# Substitutions in a minibinder against the mRNA interferase MazF

The target was the mRNA interferase MazF from Alphaproteobacteria.

Target sequence: MFEVGDVVRFHSTIAGKEKFHLCLGRTENEAIFAFLFLNSGSGFRGDCVLDDGQFPGLPKSPTGKSVVSFSLLVRVKEEKLPAFGATKVGAIDGHLAGELAAFAKEVRSLTRQQQAFVVSALESLFI

Starting binder sequence: KLTKEQKKVVKEVKKAAKGGKPIKELKKLGKKFAKAFPKIKINKVIDELSKDEILMLFEELEVLVENGLLLDPF

Folding the sequences together gives this model.
């Protein structure tokens, strides 16, 4: 299916349209995957702003930025991912994972349990 | 930042996320939420979600509002 660090495109229930996501792997309920939204714009708590071109498989950003949003841990049942058209378009490397993990340790937009999960997932990509 | 109506519907969603409501009431509340927050586009899909998926969605909606998540195309 999908692995931690995969960049995955699928229909977002919340956005009502196709969006790109960063996969954080399975939750404690192994039937559920967790993701972070990837956006082109920022202005909200928990946004990690990177230069465009750092995420493999993402289209060119109209703002010149790629934003990883730690504002929300998106959860999707594995069985729903095919129905949402889930497609892997790339994967982050350990260097980017390290940068994101460092950011994730300082966010104030997630619960402590969610933060620990996110950090652990990103750290699993370390060398 | 939030209107009085928006604050009220967020409070209702927070309570409902704890469970105990029938699926019909959860779907109705989700549509009420979408009216209060037009950037959230759940109306098309909420009727297709199971009860436990709606409860997960409600937890996510509460957090989304608190953090002001920008939903844009990428």
């Amino acid at each position: 299916m999908f692995e931690v660090g995969d960049v995955v495109r699928f229909h977002s229930t919340i956005a009502g349209k196709e969006k790109f996501h960063l996969c954080l792997g399975r939750t404690e309920n192994e039937a559920i995957f967790a993701f972070l939204f990837l956006n082109s714009g920022s202005g909200f708590r928990g946004d990690c702003v990177l230069d465009d071109g750092q995420f493999p498989g993402l289209p060119k950003s109209p703002t010149g930025k790629s934003v990883v949003s730690f504002s929300l841990l998106v959860r999707v049942k594995e069985e729903k991912l095919p129905a949402f058209g889930a497609t892997k378009v790339g994967a982050i490397d350990g260097h980017l994972a390290g940068e994101l993990a460092a950011f994730a340790k300082e966010v104030r937009s997630l619960t402590r349990q969610q933060q620990a999960f996110v950090v652990s997932a990103l750290e699993s990509l370390f060398i | 930042k939030l209107t009085k109506e928006q604050k009220k519907v967020v409070k209702e969603v927070k309570k409902a996320a704890k469970g105990g409501k029938p699926i019909k009431e959860l779907k109705k509340l989700g549509k009420k939420f979408a009216k209060a927050f037009p950037k959230i586009k759940i109306n098309k899909v909420i009727d297709e979600l199971s009860k436990d998926e709606i409860l997960m969605l409600f937890e996510e909606l509460e957090v989304l509002v608190e953090n002001g998540l920008l939903l844009d195309p990428f």

All structures and binding effects described here were predicted computationally, and none was measured.

## The C-terminal tail and helix 4

The first mutant changed Leu69 to Val and Pro73 to Asp in the binder's tail, and was predicted to be highly beneficial for binding. Pro73 had only grazed the target, whereas Asp73 hydrogen-bonded to target Ser40 and Gly41 and, through its backbone, to target Lys17. Val69 made lighter contact than Leu69, and binder Asp72 gained a salt bridge to target Lys17. A short carboxylate plausibly suited this polar loop, although neither substitution was tested alone. Both were carried forward, and the mutant became the reference, the best design so far on which new mutants were built.

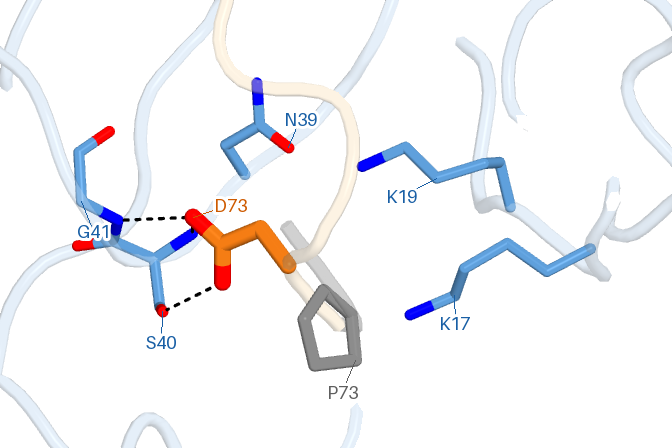
Pro73 to Asp, with the old side chain gray, the new one orange and target residues, including Lys17, Ser40 and Gly41, blue. These views use one predicted model apiece and draw its polar contacts as dashes; some don't hold up in repeat predictions, and the text doesn't count them.

Versus the reference, the mutant combining Glu60 to His, Glu66 to Lys and Phe74 to Gln was predicted to be a far weaker binder. No reliable complex emerged. In the reference, Glu60 of helix 4 formed a salt bridge with target Arg75, the terminal Phe74 lay against target Leu38, Pro59 and their neighbors, and Glu66 had no lasting contact.

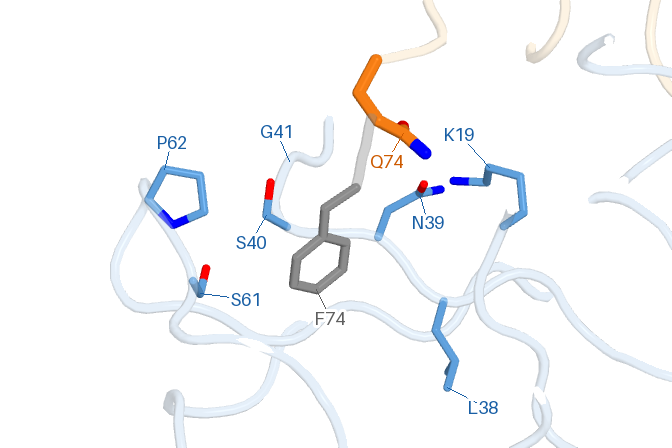
Phe74 to Gln, overlaid on the reference pose, near target Leu38, Ser40 and Pro62.

When Ser50 to Gln with Asp72 to Ala was set against the reference, its computed binding was far inferior. Loop position 50 brushed target Lys77 in both designs, but alanine could not keep the salt bridge to target Lys17. The binder shifted, and its Asn67 and Gly68 lost contacts with target Ser71. Removal of the charge seemed the likelier cause.

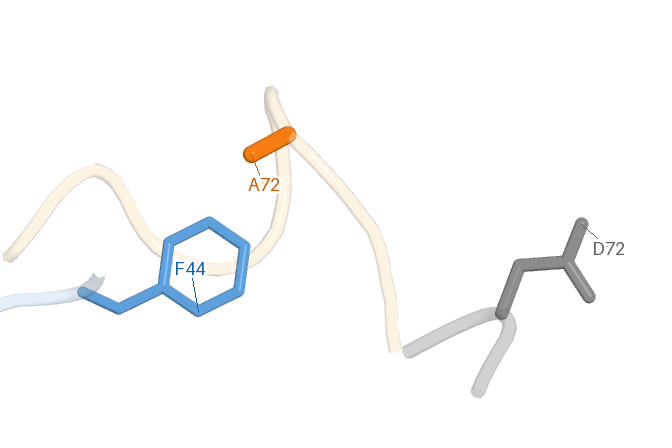
Asp72 to Ala, with the old binder overlaid on the new pose and target Phe44 drawn.

Modeling suggested that Asn67 to Arg, Leu70 to Gln and Leu71 to His greatly loosened binding. The mutant could not be placed with confidence. Asn67, at the end of helix 4, had hydrogen-bonded to the backbone of target Ser71 and Ser109. Leu70 had covered target Phe44, and Leu71 target Ile14, Ala15 and Phe37, nonpolar surfaces that polar replacements probably suited poorly.

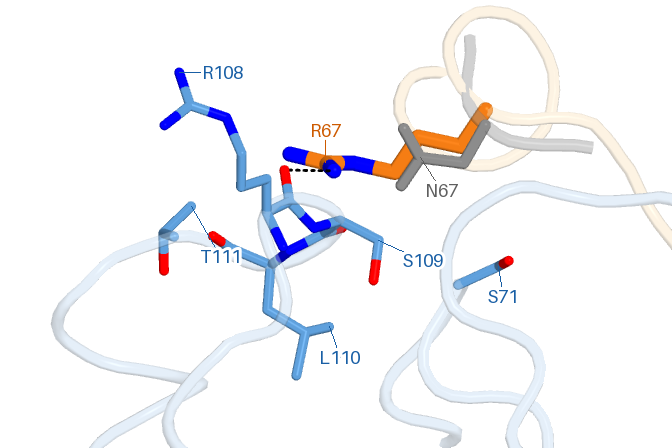
Asn67 to Arg beside target Ser71, Arg108 and Ser109.

For binding to the target, Glu60 to His with Phe74 to Gln was predicted to be highly detrimental. The binding mode was again uncertain, so Lys66 was not needed for the earlier loss. Giving up both the charge facing target Arg75 and the terminal ring was evidently costly in this background.

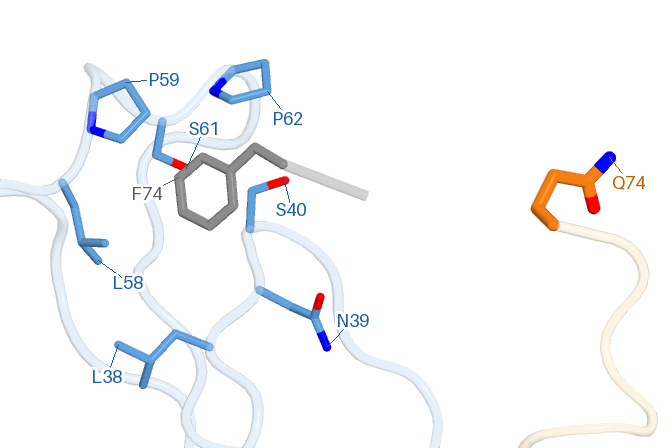
Phe74 to Gln, overlaid on the reference pose, near target Leu38, Leu58 and Pro59.

The mutant carrying Met56 to Ile, Glu60 to His and Phe74 to Gln was expected to bind far more weakly than the reference. Met56 of helix 4 had rested on target Ile32 and Arg75. A β-branched residue there did not restore a dependable complex.

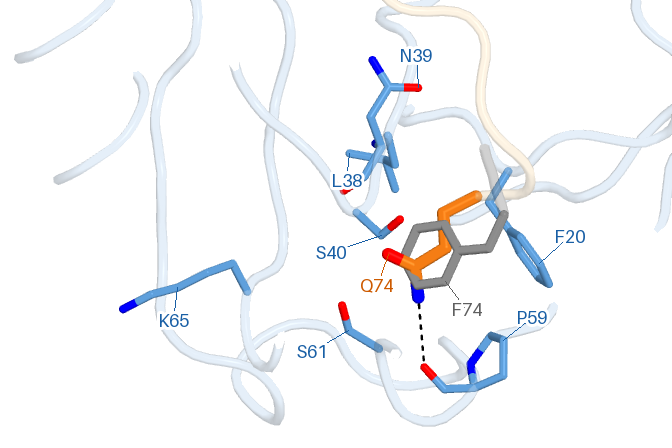
Phe74 to Gln among target Phe20, Leu38, Pro59 and Ser61.

## The tail and the target loop around Ser40

With Asn67 to Leu, Val69 to Ile and Asp73 to Gln, predicted binding was far inferior to that of the reference. No trustworthy arrangement was found. Leucine lacked the hydrogen-bonding amide of Asn67, and glutamine, longer than aspartate and uncharged, may have fitted poorly against target Ser40 and Gly41.

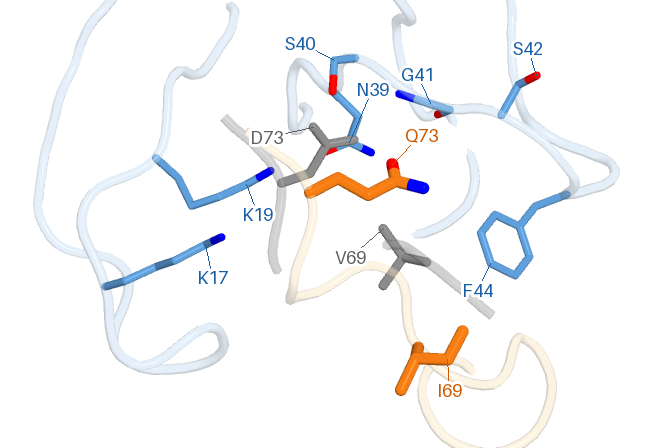
Asp73 to Gln and Val69 to Ile near target Ser40, Gly41 and Phe44.

The modeled complex suggested that Leu71 to Val with Phe74 to Tyr loosened binding considerably. The shorter Val71 still reached target Ala15 but no longer Ile14 or Phe37, and binder Leu57 also lost target Ile14. Tyr74 stayed in the terminal site and added a hydrogen bond to target Ser66. Lost nonpolar packing may have outweighed that gain, though the substitutions were not separated.

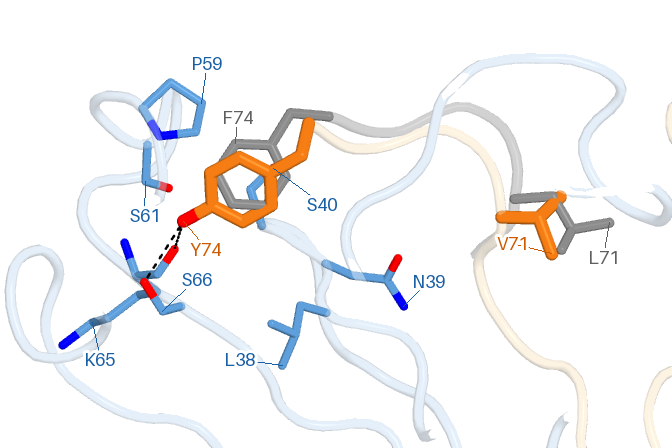
Phe74 to Tyr and Leu71 to Val, with target Leu38, Pro59 and Ser66.

In terms of binding, Glu48 to Asp with Asp73 to Pro was computed to be very harmful. Position 48, in helix 3, lost its backbone hydrogen bond to target Lys80. Proline, with neither a carboxylate nor a backbone NH, kept none of the hydrogen bonds of Asp73, and the Asp72 salt bridge disappeared. New backbone bonds from binder Leu71 and Asp72 apparently did not compensate.

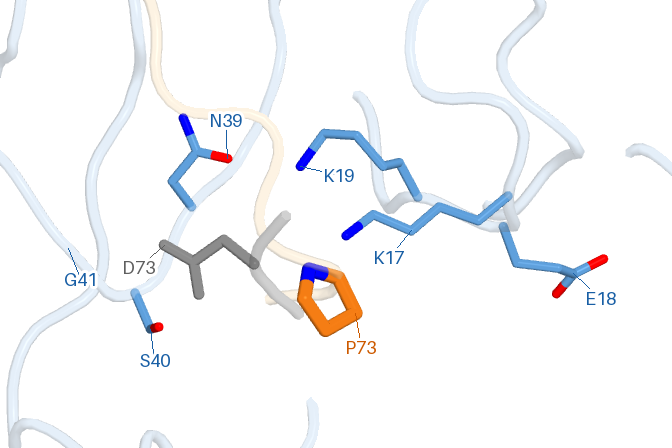
Asp73 to Pro near target Lys17, Lys19 and Ser40.

Relative to the reference, Leu71 to Val, Asp73 to Thr and Phe74 to Val gave a much weaker predicted binder. Its placement was unresolved. The smaller valines probably covered less of the surfaces around target Phe37 and Pro59, while threonine removed the charge beside target Ser40.

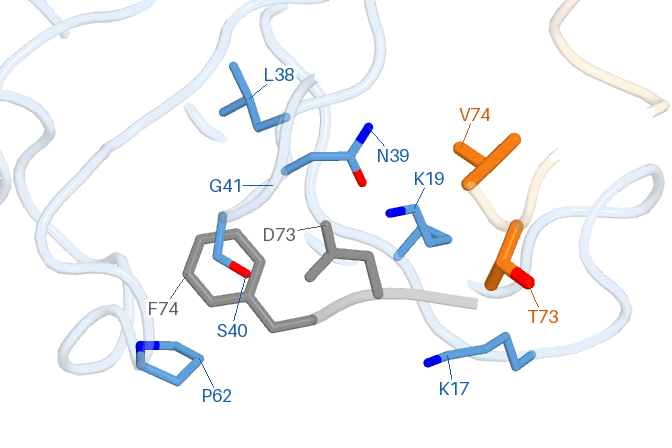
Phe74 to Val and Asp73 to Thr, overlaid on the reference pose, near target Leu38 and Ser40.

Glu59 to Trp, Asp73 to Glu and Phe74 to Asn together left computed binding far below the reference. The model settled on no reliable complex. Tryptophan could not reproduce the salt bridge from Glu59 to target Arg75, and asparagine lacked the terminal ring. Glu73 kept the charge with a longer reach, but its own effect could not be judged.

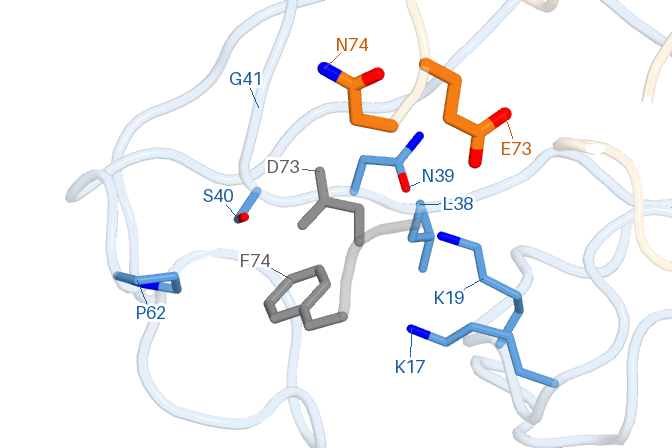
Phe74 to Asn and Asp73 to Glu, overlaid on the reference pose, near target Lys17, Leu38 and Ser40.

## The target surface around Ile14 and the flanking contacts

Modeling indicated that Ile40 to Thr with Asp73 to Gln sharply loosened binding. The binder's position became uncertain. Because its loop residue Ile40 had only skimmed target Ile14, disruption of the Asp73 hydrogen bonds was the more plausible explanation.

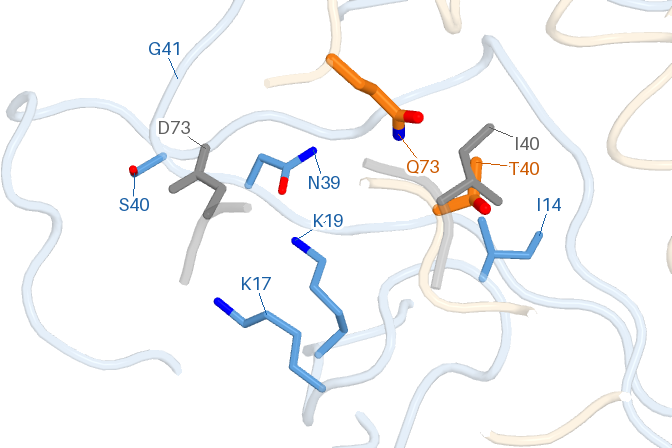
Asp73 to Gln and Ile40 to Thr, overlaid on the reference pose, with target Ile14, Lys17 and Ser40.

As far as binding went, Glu53 to Lys with Leu71 to Glu was predicted to be severely detrimental. No convincing complex was obtained. Glu53 of helix 4 had paired with target Lys80 beside target Lys77, where another lysine would probably be repelled. Glu71 would have brought a charge against the nonpolar target Ile14 and Phe37.

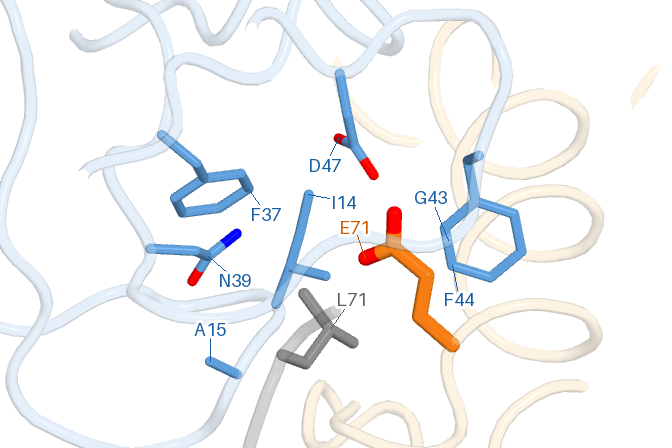
Leu71 to Glu, overlaid on the reference pose, near target Ile14, Ala15 and Phe37.

The mutant with Met56 to Ile, Val69 to Leu and Asp73 to Pro was expected to be a much poorer binder than the reference. With the starting tail restored, position 73 lost its hydrogen bonds, and the backbones of binder Gly68 and Leu70 no longer bonded to target Ser71 and Asn39. Ile56 also lost target Ile32, so the tail may not have been solely responsible.

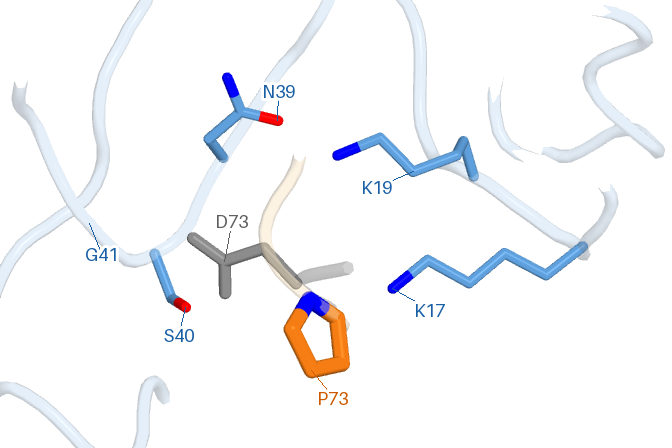
Asp73 to Pro beside target Lys17, Ser40 and Gly41.

Compared with the reference, Lys41 to Asn with Asn67 to Gln showed far inferior predicted binding. Loop residue 41 lost its main-chain hydrogen bond with target Ile14. Gln67 kept an amide but not the bonds to target Ser71 and Ser109, perhaps because it was too long. Binder Asp72 and Asp73 also lost their bonds to target Lys17.

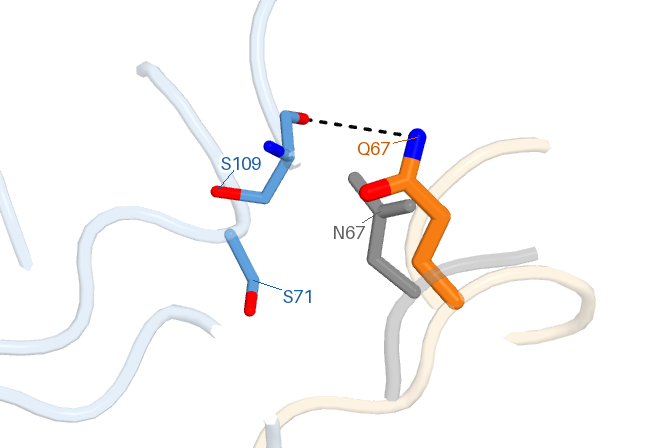
Asn67 to Gln with target Ser71 and Ser109.

## Helices 3 and 4

The calculations suggested that Glu48 to Lys, Met56 to Gln and Asp73 to Gly greatly weakened binding. The mutant had no well-defined place on the target. Possible causes were a positive charge near target Lys80, a polar group against target Ile32, and a more flexible tail without the Asp73 carboxylate.

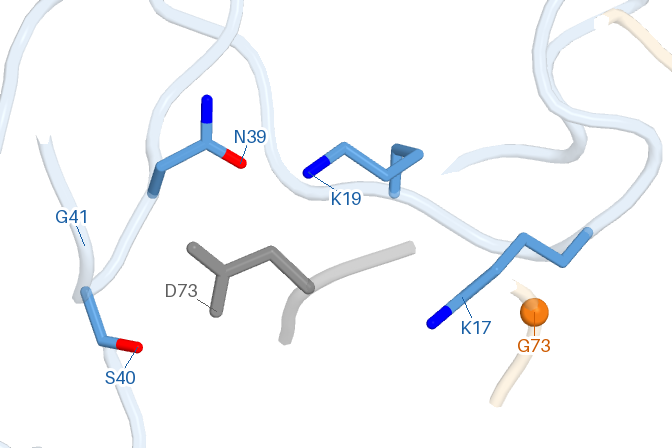
Asp73 to Gly, overlaid on the reference pose, near target Lys17, Ser40 and Gly41.

For target binding, Met56 to Pro, Glu60 to Ile and Leu70 to Asp were together computed to be strongly detrimental. The complex could not be modeled reliably. Isoleucine could not pair with target Arg75, aspartate was an unlikely partner for target Phe44, and proline lacked the reach of methionine and may have distorted helix 4 at this point.

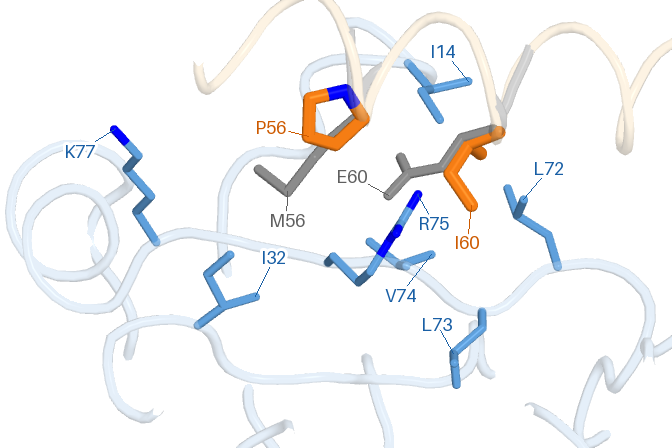
Glu60 to Ile and Met56 to Pro, overlaid on the reference pose, near target Ile32, Leu72 and Arg75.

Versus the reference, Ile42 to Leu with Ser50 to Asn was predicted to make a far weaker binder. Leu42, in helix 3, sat more firmly on target Ile14 than its predecessor, and position 50 remained in marginal contact with target Lys77. The contacts did not explain the loss.

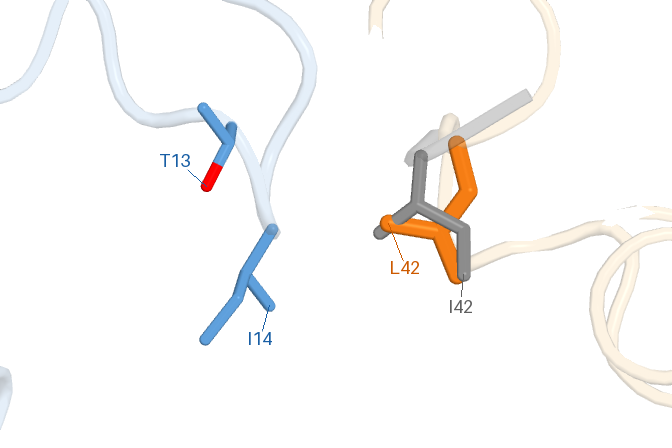
Ile42 to Leu beside target Thr13 and Ile14.

When the mutant with Glu60 to His, Val63 to Pro and Phe74 to Gln was set against the reference, its predicted binding was superior, and all three substitutions were kept. His60 gave up the salt bridge but retained the hydrogen bond to the backbone of target Arg75, and lay against target Ile14 and Val74 as well as Leu72. Gln74 covered less surface than phenylalanine but bonded to the backbone of target Pro59. Binder Lys41 lost its contacts.

His60 and Gln74 had fared far worse with valine at position 63, so Pro63 made the difference in this combination. Both residues rested on target Leu72, leaving the reason unclear, although proline may have reshaped the end of helix 4.

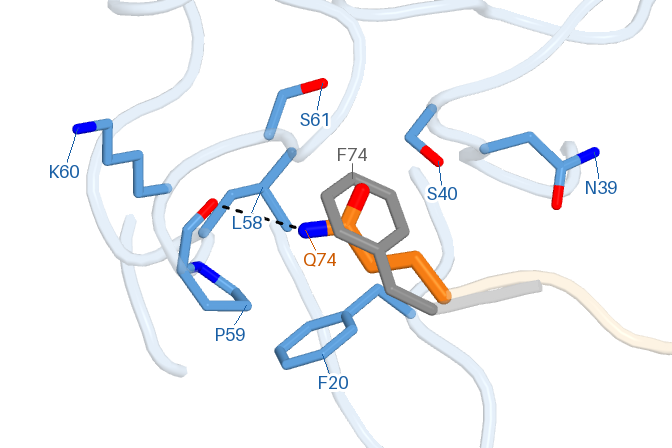
Phe74 to Gln near target Ser40, Pro59 and Ser61.

## The interface as a whole

The best design overall carried Glu60 to His, Val63 to Pro, Leu69 to Val, Pro73 to Asp and Phe74 to Gln. It was predicted to bind far better than the starting binder, with a confidently modeled interface.

Final binder sequence: KLTKEQKKVVKEVKKAAKGGKPIKELKKLGKKFAKAFPKIKINKVIDELSKDEILMLFEHLEPLVENGVLLDDQ

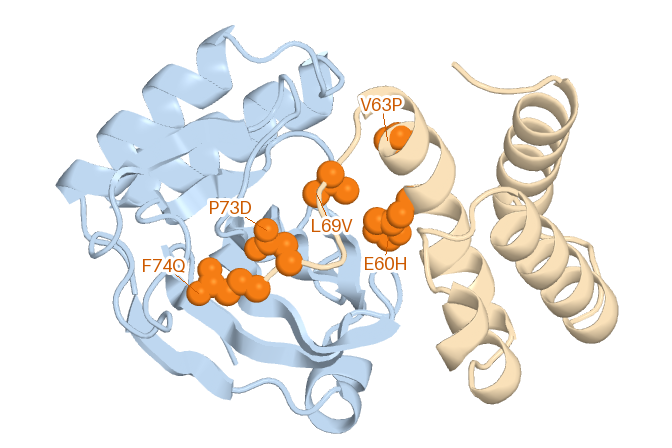
The final complex, with the target pale blue, the binder pale orange and side chains that differ from the start as orange spheres.

The predictions favored a tail with a nonpolar stretch followed by an acidic one. Val69, Leu70 and Leu71 covered target Phe37, Phe44 and Ile14, Asp72 paired with target Lys17, and Asp73 bonded to target Ser40 and Gly41. In helix 4, the favored design set Asp52, Glu53 and Glu59 against target Lys77, Lys80 and Arg75, respectively. Nonpolar residues at binder positions 56, 57, 63 and 64 met target Ile32, Ile14 and Leu72, and the short amide of Asn67 reached the backbone of target Ser71 and Ser109. His60 and Gln74 were favored only alongside Pro63, and otherwise the predictions preferred designs keeping Glu60 and Phe74.

The predictions disfavored mutants that replaced Asn67, Asp72 or Asp73, shortened Leu71, made either tail leucine polar, or put lysine near target Lys80. Because these substitutions always came with others, they marked changes to avoid without establishing the cost of each.